Side-chain replacements in a minibinder against an archaeal DUF192 protein

The starting design is a 92-residue minibinder that lays two helices against a largely helical patch of its target, a DUF192 domain-containing protein from a Candidatus Woesearchaeota archaeon. Every structure here is a prediction, and binding outcomes are inferred from those structures without any measurement.

Target sequence: MAGKETKFLKDWAVRYIKNKDIITKKITSLKENESDFTVVKETEHKYFIIPFLKDIKEVTEFKKYEHGKTLICFHTNDNFNFLIENWNDFVGLGRHFVIYFVNPFSKLDRVLNICPYTHQLISDEESLKLGLKTMSETVEFTTEEEIKKIVSS

Starting binder sequence: HKRFEDYNPEEQKELRRFARVLFNAGAILQGIPLDEESEEAEAAYEKNAEDLRNIMEAVSNGILTPRQALEKLIEYVRNSPSLGRYYPLIVQ

In silico complex, binder last:
């Protein structure tokens, strides 16, 4: 049931974004849908929730969205490898696209964020591989199996 | 030009640290508040991106050793008007 994991991750992400805004209080509107939410500050920013990345077509559809956009998924090896395997498609989403890899239960950092466009701009292939590998370890990896177990309880 | 695996262990350690610092600088760069789209913020993004790329290319092209590149990257971050405020987050 993809709905349980998506709802869990969306609810977590909404709290995460609100918590970052507690001091600055710049959010004027937050609207949730089943699998995304939109935050308005000075401009609009849309957060897309896809817990487990399976199909690059789902991601390339984000190109049509003209404002700032963030894809939020769990920090699994499969999701991280999906980013690496489809790197050029992710870069093509532009400077205002960010991907979050989330493990809500990590004893380390809980969110790894990456702007593929920016990292492509400043890194060559070898530096990028080393940097991505190093940074992937700042958040504990989880698994689809572990996540499904948790959301079912 | 050498592949990562052909560097000695000391140089590999320096390249891993270089890559980490470069990645952290990129993360700050993407998040330098473009809370608003200002000409100043756009210029800072473009300048930092170009300068970081040039340092990275210098080590890739063999102009700088891994040690020299790491030192140059750290000094660049320290002295950057826009990145220097985040020095502890970027370096170590």
């Amino acid at each position: 049931m993809a709905g349980k994991e998506t709802k869990f991750l969306k609810d977590w992400a909404v709290r995460y974004i609100k918590n970052k805004d507690i001091i600055t209080k710049k959010i004027t509107s937050l609207k949730e849908n089943e699998s995304d939410f939109t935050v308005v500050k000075e401009t609009e920013h849309k957060y897309f929730i896809i817990p487990f990345l399976k199909d690059i077509k789902e991601v390339t559809e984000f190109k049509k969205y003209e404002h700032g956009k963030t894809l939020i998924c769990f920090h699994t090896n499969d999701n991280f490898n999906f980013l690496i395997e489809n790197w050029n498609d992710f870069v093509g989403l532009g400077r205002h696209f960010v991907i979050y890899f989330v493990n809500p239960f990590s004893k380390l950092d809980r969110v790894l964020n990456i702007c593929p466009y920016t990292h492509q701009l400043i890194s060559d292939e070898e530096s990028l591989k080393l940097g991505l590998k190093t940074m992937s370890e700042t958040v504990e990896f989880t698994t689809e199996e572990e996540i499904k177990k948790i959301v079912s309880s | 030009h050498k592949r990562f695996e052909d560097y000695n262990p000391e140089e590999q350690k320096e390249l891993r640290r270089f890559a980490r610092v470069l990645f952290n600088a990129g993360a700050i760069l993407q998040g330098i508040p473009l809370d608003e789209e200002s000409e100043e913020a756009e210029a800072a993004y473009e300048k930092n991106a170009e300068d970081l790329r040039n340092i990275m290319e210098a080590v890739s092209n063999g102009i700088l050793t891994p040690r020299q590149a790491l030192e140059k990257l750290i000094e660049y971050v320290r002295n950057s008007p826009s990145l220097g405020r985040y020095y502890p987050l970027i370096v170590q």

Target residues are always labelled as such, and all others belong to the binder. Helix 1 sets F23 among target I114, H119, G131, L132 and M135, while helix 2 runs past target R95, T118 and L121 toward D124. Each step modifies the reference, meaning the best design so far, and is compared with it.

Step 1. G26D/Q30K/R53L. G26 lies close to target T118, H119 and I122, Q30 hydrogen-bonds to the target C115 backbone, and R53 to that of target Q120 and S123. Predicted binding is much weaker, and the reference stands. No reliable pose emerges. A charge in the small space at position 26 may be costly, as may the loss of either hydrogen-bonding side chain.

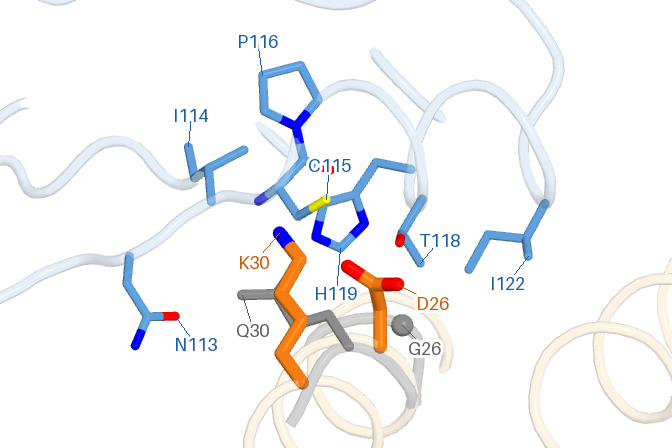
Q30K and G26D overlaid on the earlier pose near target C115, T118, H119 and I122, with old side chains gray, new ones orange and target residues blue. Here and below, any dashes link polar atoms that lie close in one sampled model; the text follows the consensus of the predictions, so the two can differ.

Step 2. D35N/E36N/L52F. D35 has no lasting partner, E36 sits near the like-charged target E42, and L52 rests against target I122. These replacements are expected to hurt and are dropped. N35 grazes target E42, N36 makes no contact, and F52 still meets target I122. Q30 loses target T118 and R53 loses a backbone bond, so the larger ring may disturb the fit.

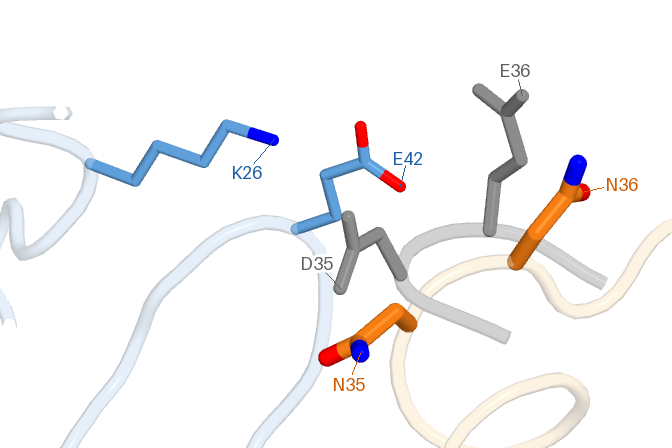
D35N and E36N with target K26 and E42.

Step 3. L29M/D35V/Y45G. L29 touches target T118, and D35 is free. Y45 lies against target R95 and L121 and hydrogen-bonds to target T118. The set is expected to reduce affinity sharply and is discarded. The complex cannot be modelled with confidence. Glycine removes both ring and hydroxyl and tends to destabilize helices, making Y45G the likeliest cause.

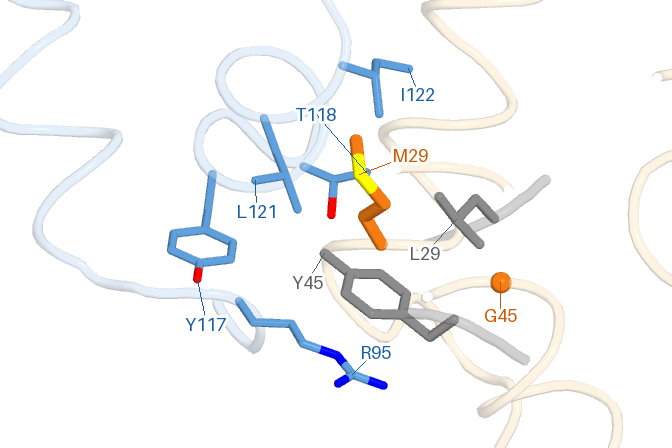
Y45G and L29M overlaid on the earlier pose near target R95, T118 and L121.

Step 4. F23Y/L29F/Y45D. F23 fills the pocket around target L132 and M135, L29 meets target T118, and Y45 spans target R95, T118 and L121. Predicted binding is far weaker, leaving the reference unchanged. The binder shifts: Y23 touches target C115, H119 and M135, F29 moves to target L121, and D45 loses contact. A hydroxyl may suit the mostly nonpolar pocket poorly, and aspartate cannot cover the surface that tyrosine does.

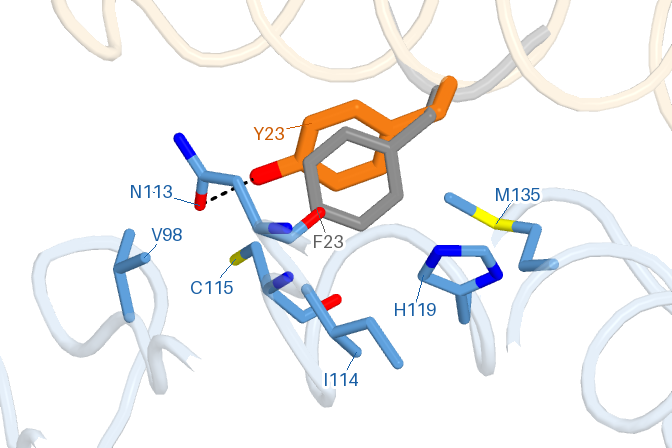
F23Y with target C115, H119 and M135, the old binder overlaid on the new pose.

Step 5. F4Y/F23L/M56D. F4 touches target L130 and bonds through its backbone to target E126, F23 occupies its pocket, and M56 lies along target S123 and D124. The combination is expected to hurt badly and is not kept. Y4 retains target L130, and L23 retains most of the pocket. D56 hydrogen-bonds to target S127 and the target D124 backbone, but sits beside that residue's negative charge. Repulsion plausibly outweighs the new bonds.

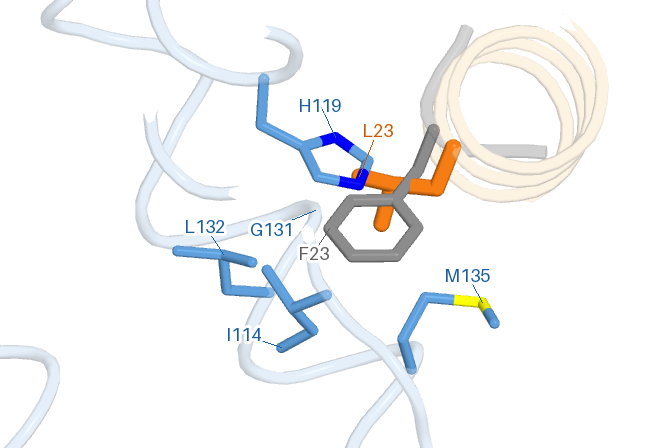
F23L with target I114, H119, G131, L132 and M135.

Step 6. L15V/D35R. L15 only brushes target L130, and D35 has no regular partner. Predicted binding is stronger, and this variant becomes the reference. V15 still only brushes target L130 and R35 engages nothing consistently, so the contacts do not explain the gain.

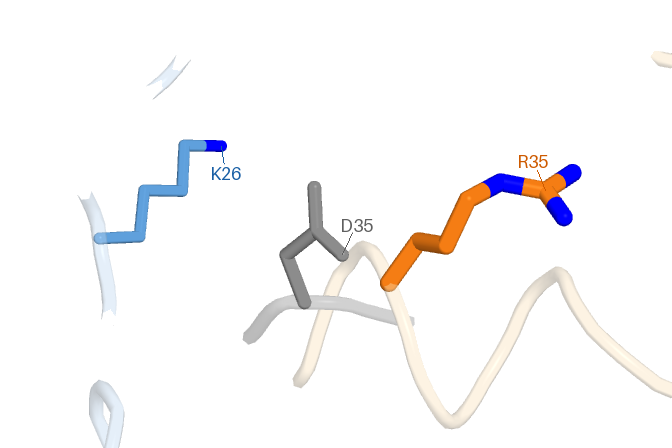
D35R with target K26.

Step 7. F4Y/V59Y/P88D. F4 leans on target L130, while V59 and P88 make no persistent contact. Predicted binding is essentially unchanged, so the reference stays. Y4 touches target E126 and L130 and bonds to the former through its backbone. Y59 skims target E126 and S127, D88 remains free, and S60 loses its bond to target D124. Small gains and losses may cancel.

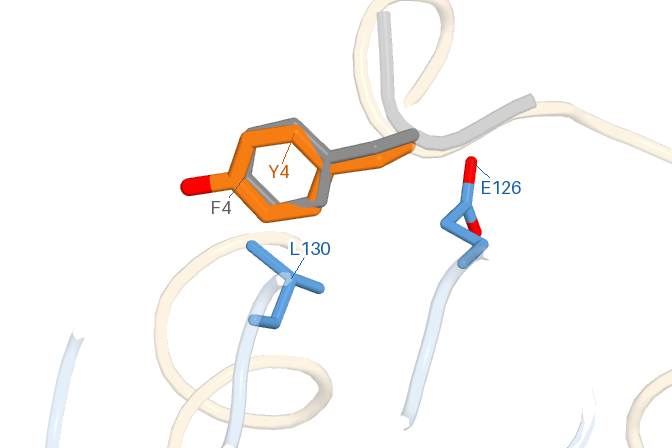
F4Y with target E126 and L130.

Step 8. F4L/R20N/R53V. F4 contacts target L130 and R20 contacts target T134. R53 lies over target I122 and bonds to the nearby backbone. A large reduction in affinity is expected, and the variant is set aside. L4 and N20 scarcely reach the target. V53 touches target L121 and I122 without hydrogen bonds, and both Y45 and A49 lose target L121. Shortening these side chains probably loosens the interface.

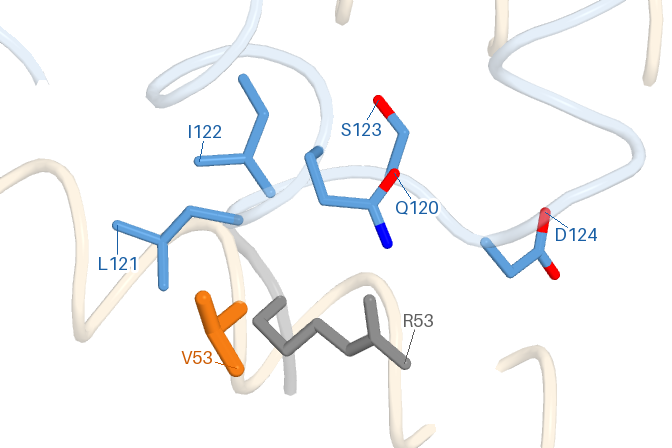
R53V with target Q120 through D124.

Step 9. L22Q/E37S/A49W. L22 sits against target I122 and S123, E37 hydrogen-bonds to target T43, and A49 faces target L121. Predicted binding is much weaker, and none of these carries forward. There is no trustworthy pose to inspect. Glutamine is a polar substitute at a nonpolar contact, and tryptophan may not fit where alanine does.

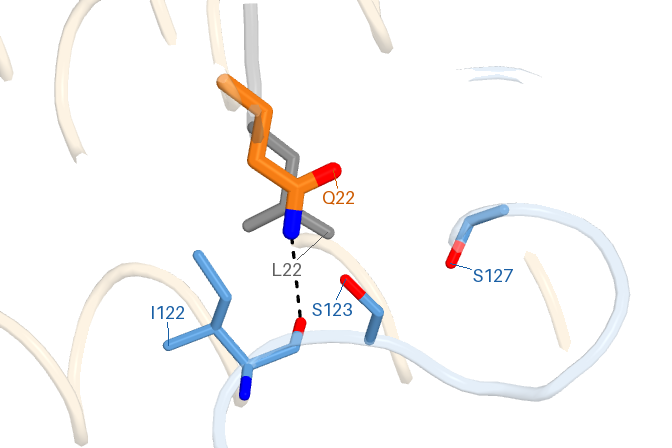
L22Q with target I122, S123 and S127.

Step 10. F4W/E42Q/L52Q. F4 touches target L130, E42 forms a salt bridge with target R95, and L52 meets target I122. The reference remains, as these replacements are expected to hurt severely. The binder finds no convincing placement. Losing both a charge pair and a hydrophobic contact could account for this, though the bulkier W4 may contribute.

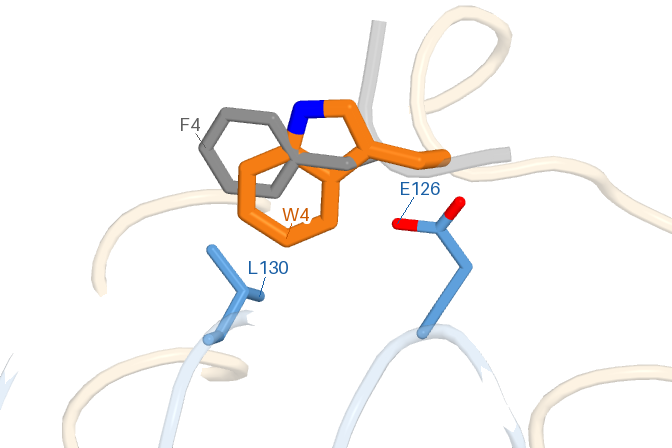
F4W overlaid on the earlier pose near target E126 and L130.

Step 11. A19S/R20I/Y45F. A19 nestles against target S127 and L130, R20 touches target T134, and Y45 offers its hydroxyl to target T118. Predicted binding is far weaker, and the set is dropped. S19 makes only glancing contact, while I20 meets target T134 and M135. F45 touches target Y117 and L121 but no longer target R95 or T118. This suggests that the hydroxyl helps position the ring, although Y45F is not tested alone.

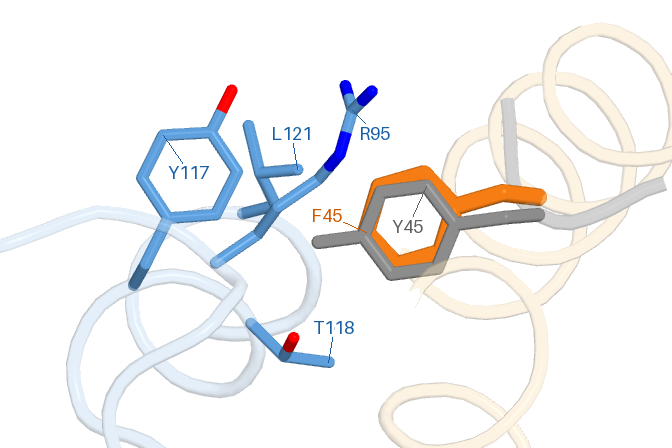
Y45F with target R95, Y117, T118 and L121.

Step 12. Q30N/L34F/L52A. Q30 hydrogen-bonds to target H119 and the target C115 backbone, L34 grazes target H96, and L52 contacts target I122. Affinity is expected to fall steeply, so the reference holds. N30 still touches target C115 but forms neither bond, F34 meets target H45, and A52 stays by target I122. Asparagine is probably too short, and alanine offers less nonpolar surface.

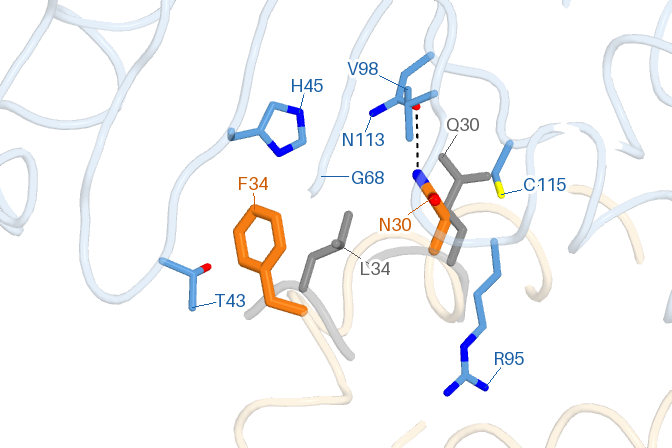
Q30N and L34F with target H45, R95, V98 and C115.

Step 13. F23L/G31Q/S38T. F23 sits among target I114, H119, G131, L132 and M135, whereas G31 and S38 have no stable partners. The replacements are expected to enhance affinity and enter the reference. L23 exchanges target I114 for L128, and Q31 and T38 remain free. Q30 gives up its bond to target C115 and gains bonds to target T118 and the backbone of target R95 and F97. That rearrangement may help, but no single replacement can be credited. The presence of F23L here adds to the suspicion on M56D in step 5.

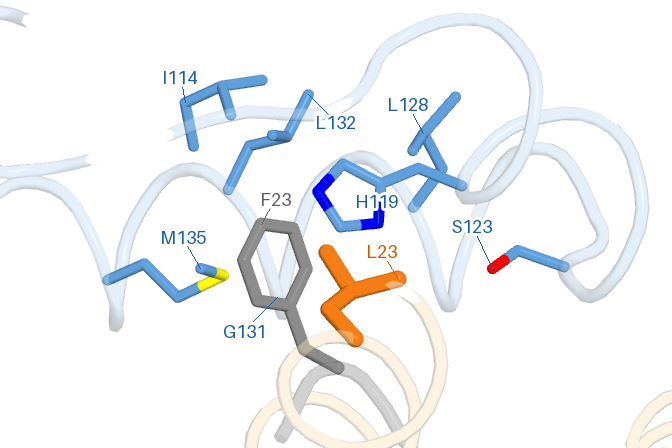
F23L with target H119, L128, G131, L132 and M135.

Step 14. L22E/A27V/L52Q. L22 and L52 both lie against target I122, and A27 lightly touches target N113, C115 and H119. Predicted binding is much weaker, and the variant is discarded. Its pose is too uncertain to read. Surrounding target I122 with polar side chains probably removes an important hydrophobic contact, and valine may crowd position 27.

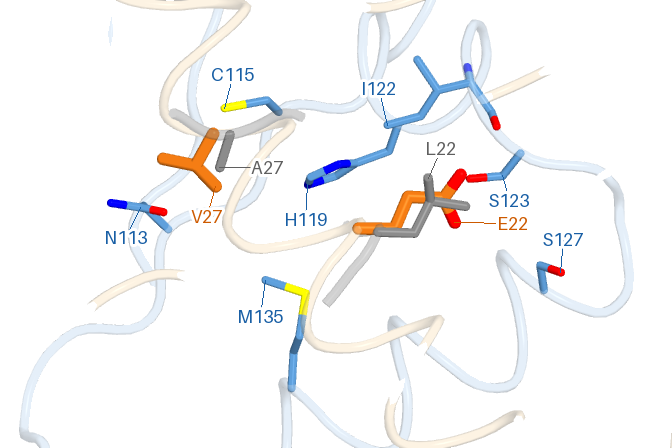
L22E and A27V overlaid on the earlier pose near target C115, H119, I122 and S123.

Step 15. L22I/E42Y/Y45G. L22 contacts target I122 and S123, E42 pairs with target R95, and Y45 covers target R95, T118 and L121. These changes are expected to hurt greatly and are not retained. No dependable complex is obtained. Removing the salt bridge and the tyrosine together could suffice, so little can be inferred about L22I.

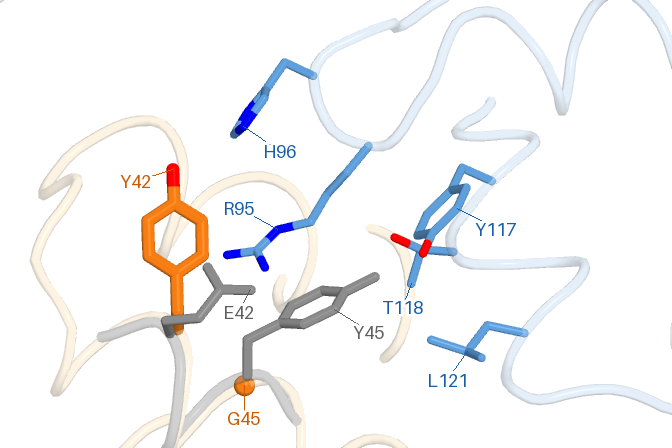
Y45G and E42Y overlaid on the earlier pose near target R95, T118 and L121.

Step 16. H1S/N24R/M56R. H1 is free, N24 just reaches target M135, and M56 lies along target S123, D124 and S127. No appreciable change in affinity is expected, and the reference stays. S1 is also free, and R24 rests on target M135. R56 bonds to the target I122 backbone but forms no salt bridge with target D124. R53 loses target I122, perhaps offsetting the gains.

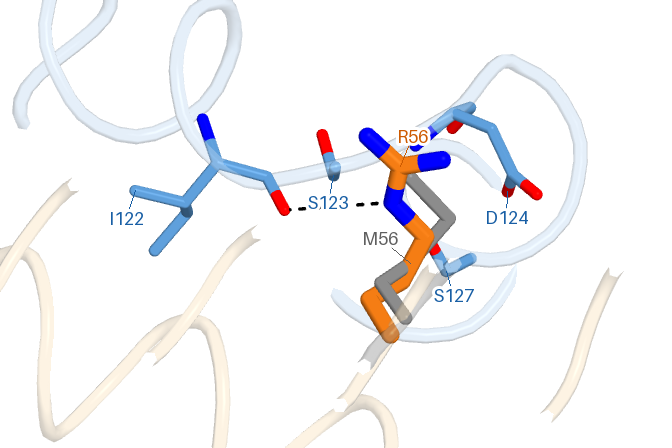
M56R with target I122, S123, D124 and S127.

Step 17. Q30E/R53K. Q30 bonds to target T118 and the backbone of target R95 and F97. R53 touches target I122 and bonds to the target S123 backbone. Predicted binding is far weaker, so both are dropped. E30 retains only target C115, with a backbone bond, and K53 touches only target L121. Glutamate lacks the amide's hydrogen-bond donor and lysine lacks the broad guanidinium group, so even these similar residues may be poor substitutes.

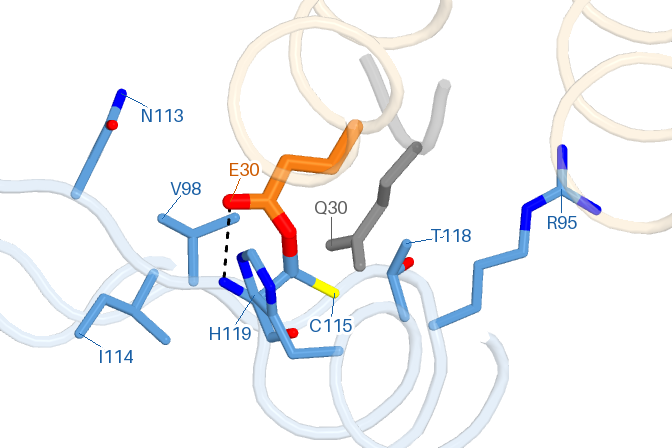
Q30E with target R95, C115, T118 and H119.

Step 18. N24Q/M56N/V59Y. N24 grazes target M135, M56 rests on target S123, D124 and S127, and V59 has no consistent partner. The set is expected to help and becomes the reference. Q24 and Y59 make only light contact, with target M135 and E126 respectively, while N56 hydrogen-bonds to target D124 and S127. The L23 backbone also gains a bond to target H119. M56N is a plausible source of the gain, supplying polar bonds without the repulsion of aspartate, but it is not isolated.

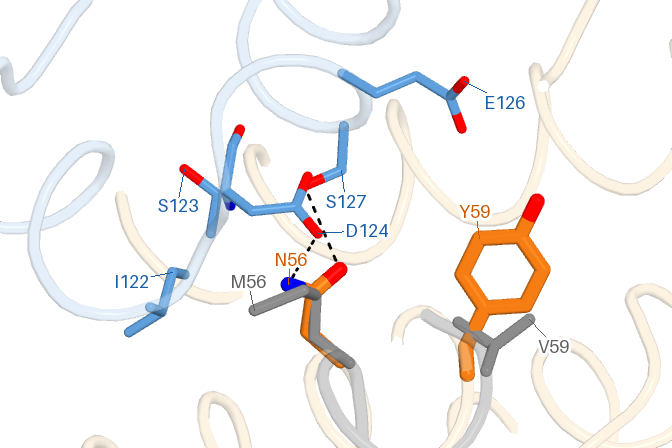
M56N and V59Y with target D124, E126 and S127.

The best design overall is that of step 18, carrying L15V/F23L/N24Q/G31Q/D35R/S38T/M56N/V59Y. Its interface is modelled with confidence, and its predicted binding is much stronger than that of the start.

Final binder sequence: HKRFEDYNPEEQKEVRRFARVLLQAGAILQQIPLREETEEAEAAYEKNAEDLRNINEAYSNGILTPRQALEKLIEYVRNSPSLGRYYPLIVQ

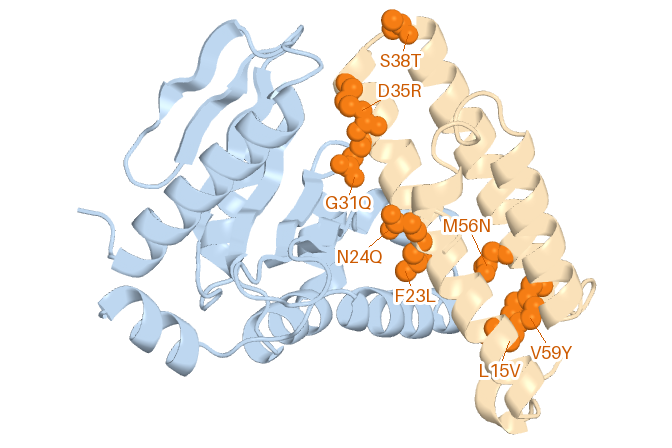
The final complex, with the target pale blue, the binder pale orange and side chains that differ from the start as orange spheres.

Because replacements are made in groups, preferences at single positions remain inferences. The predictions favor a nonpolar core: leucines at 22 and 52 against target I122, and leucine or phenylalanine at 23 in the pocket by target L132 and M135. An aromatic residue at 4 and alanine at 19 cover target L130, with R20 beside target T134.

Around this core, the predictions favor specific polar groups. These are glutamine at 30 for target T118 and the neighbouring backbone, glutamate at 42 for target R95, tyrosine at 45 across target R95, T118 and L121, and arginine at 53 over target I122. A neutral amide at 56 suits target D124 and S127. They disfavor polar side chains around target I122 at 22 and 52, an acid facing target D124, and giving up Q30, Y45 or R53, even for a close relative. Charge at 26 and bulk at 49 also look risky, whereas peripheral positions such as 1, 24, 31, 38 and 59 appear to tolerate change.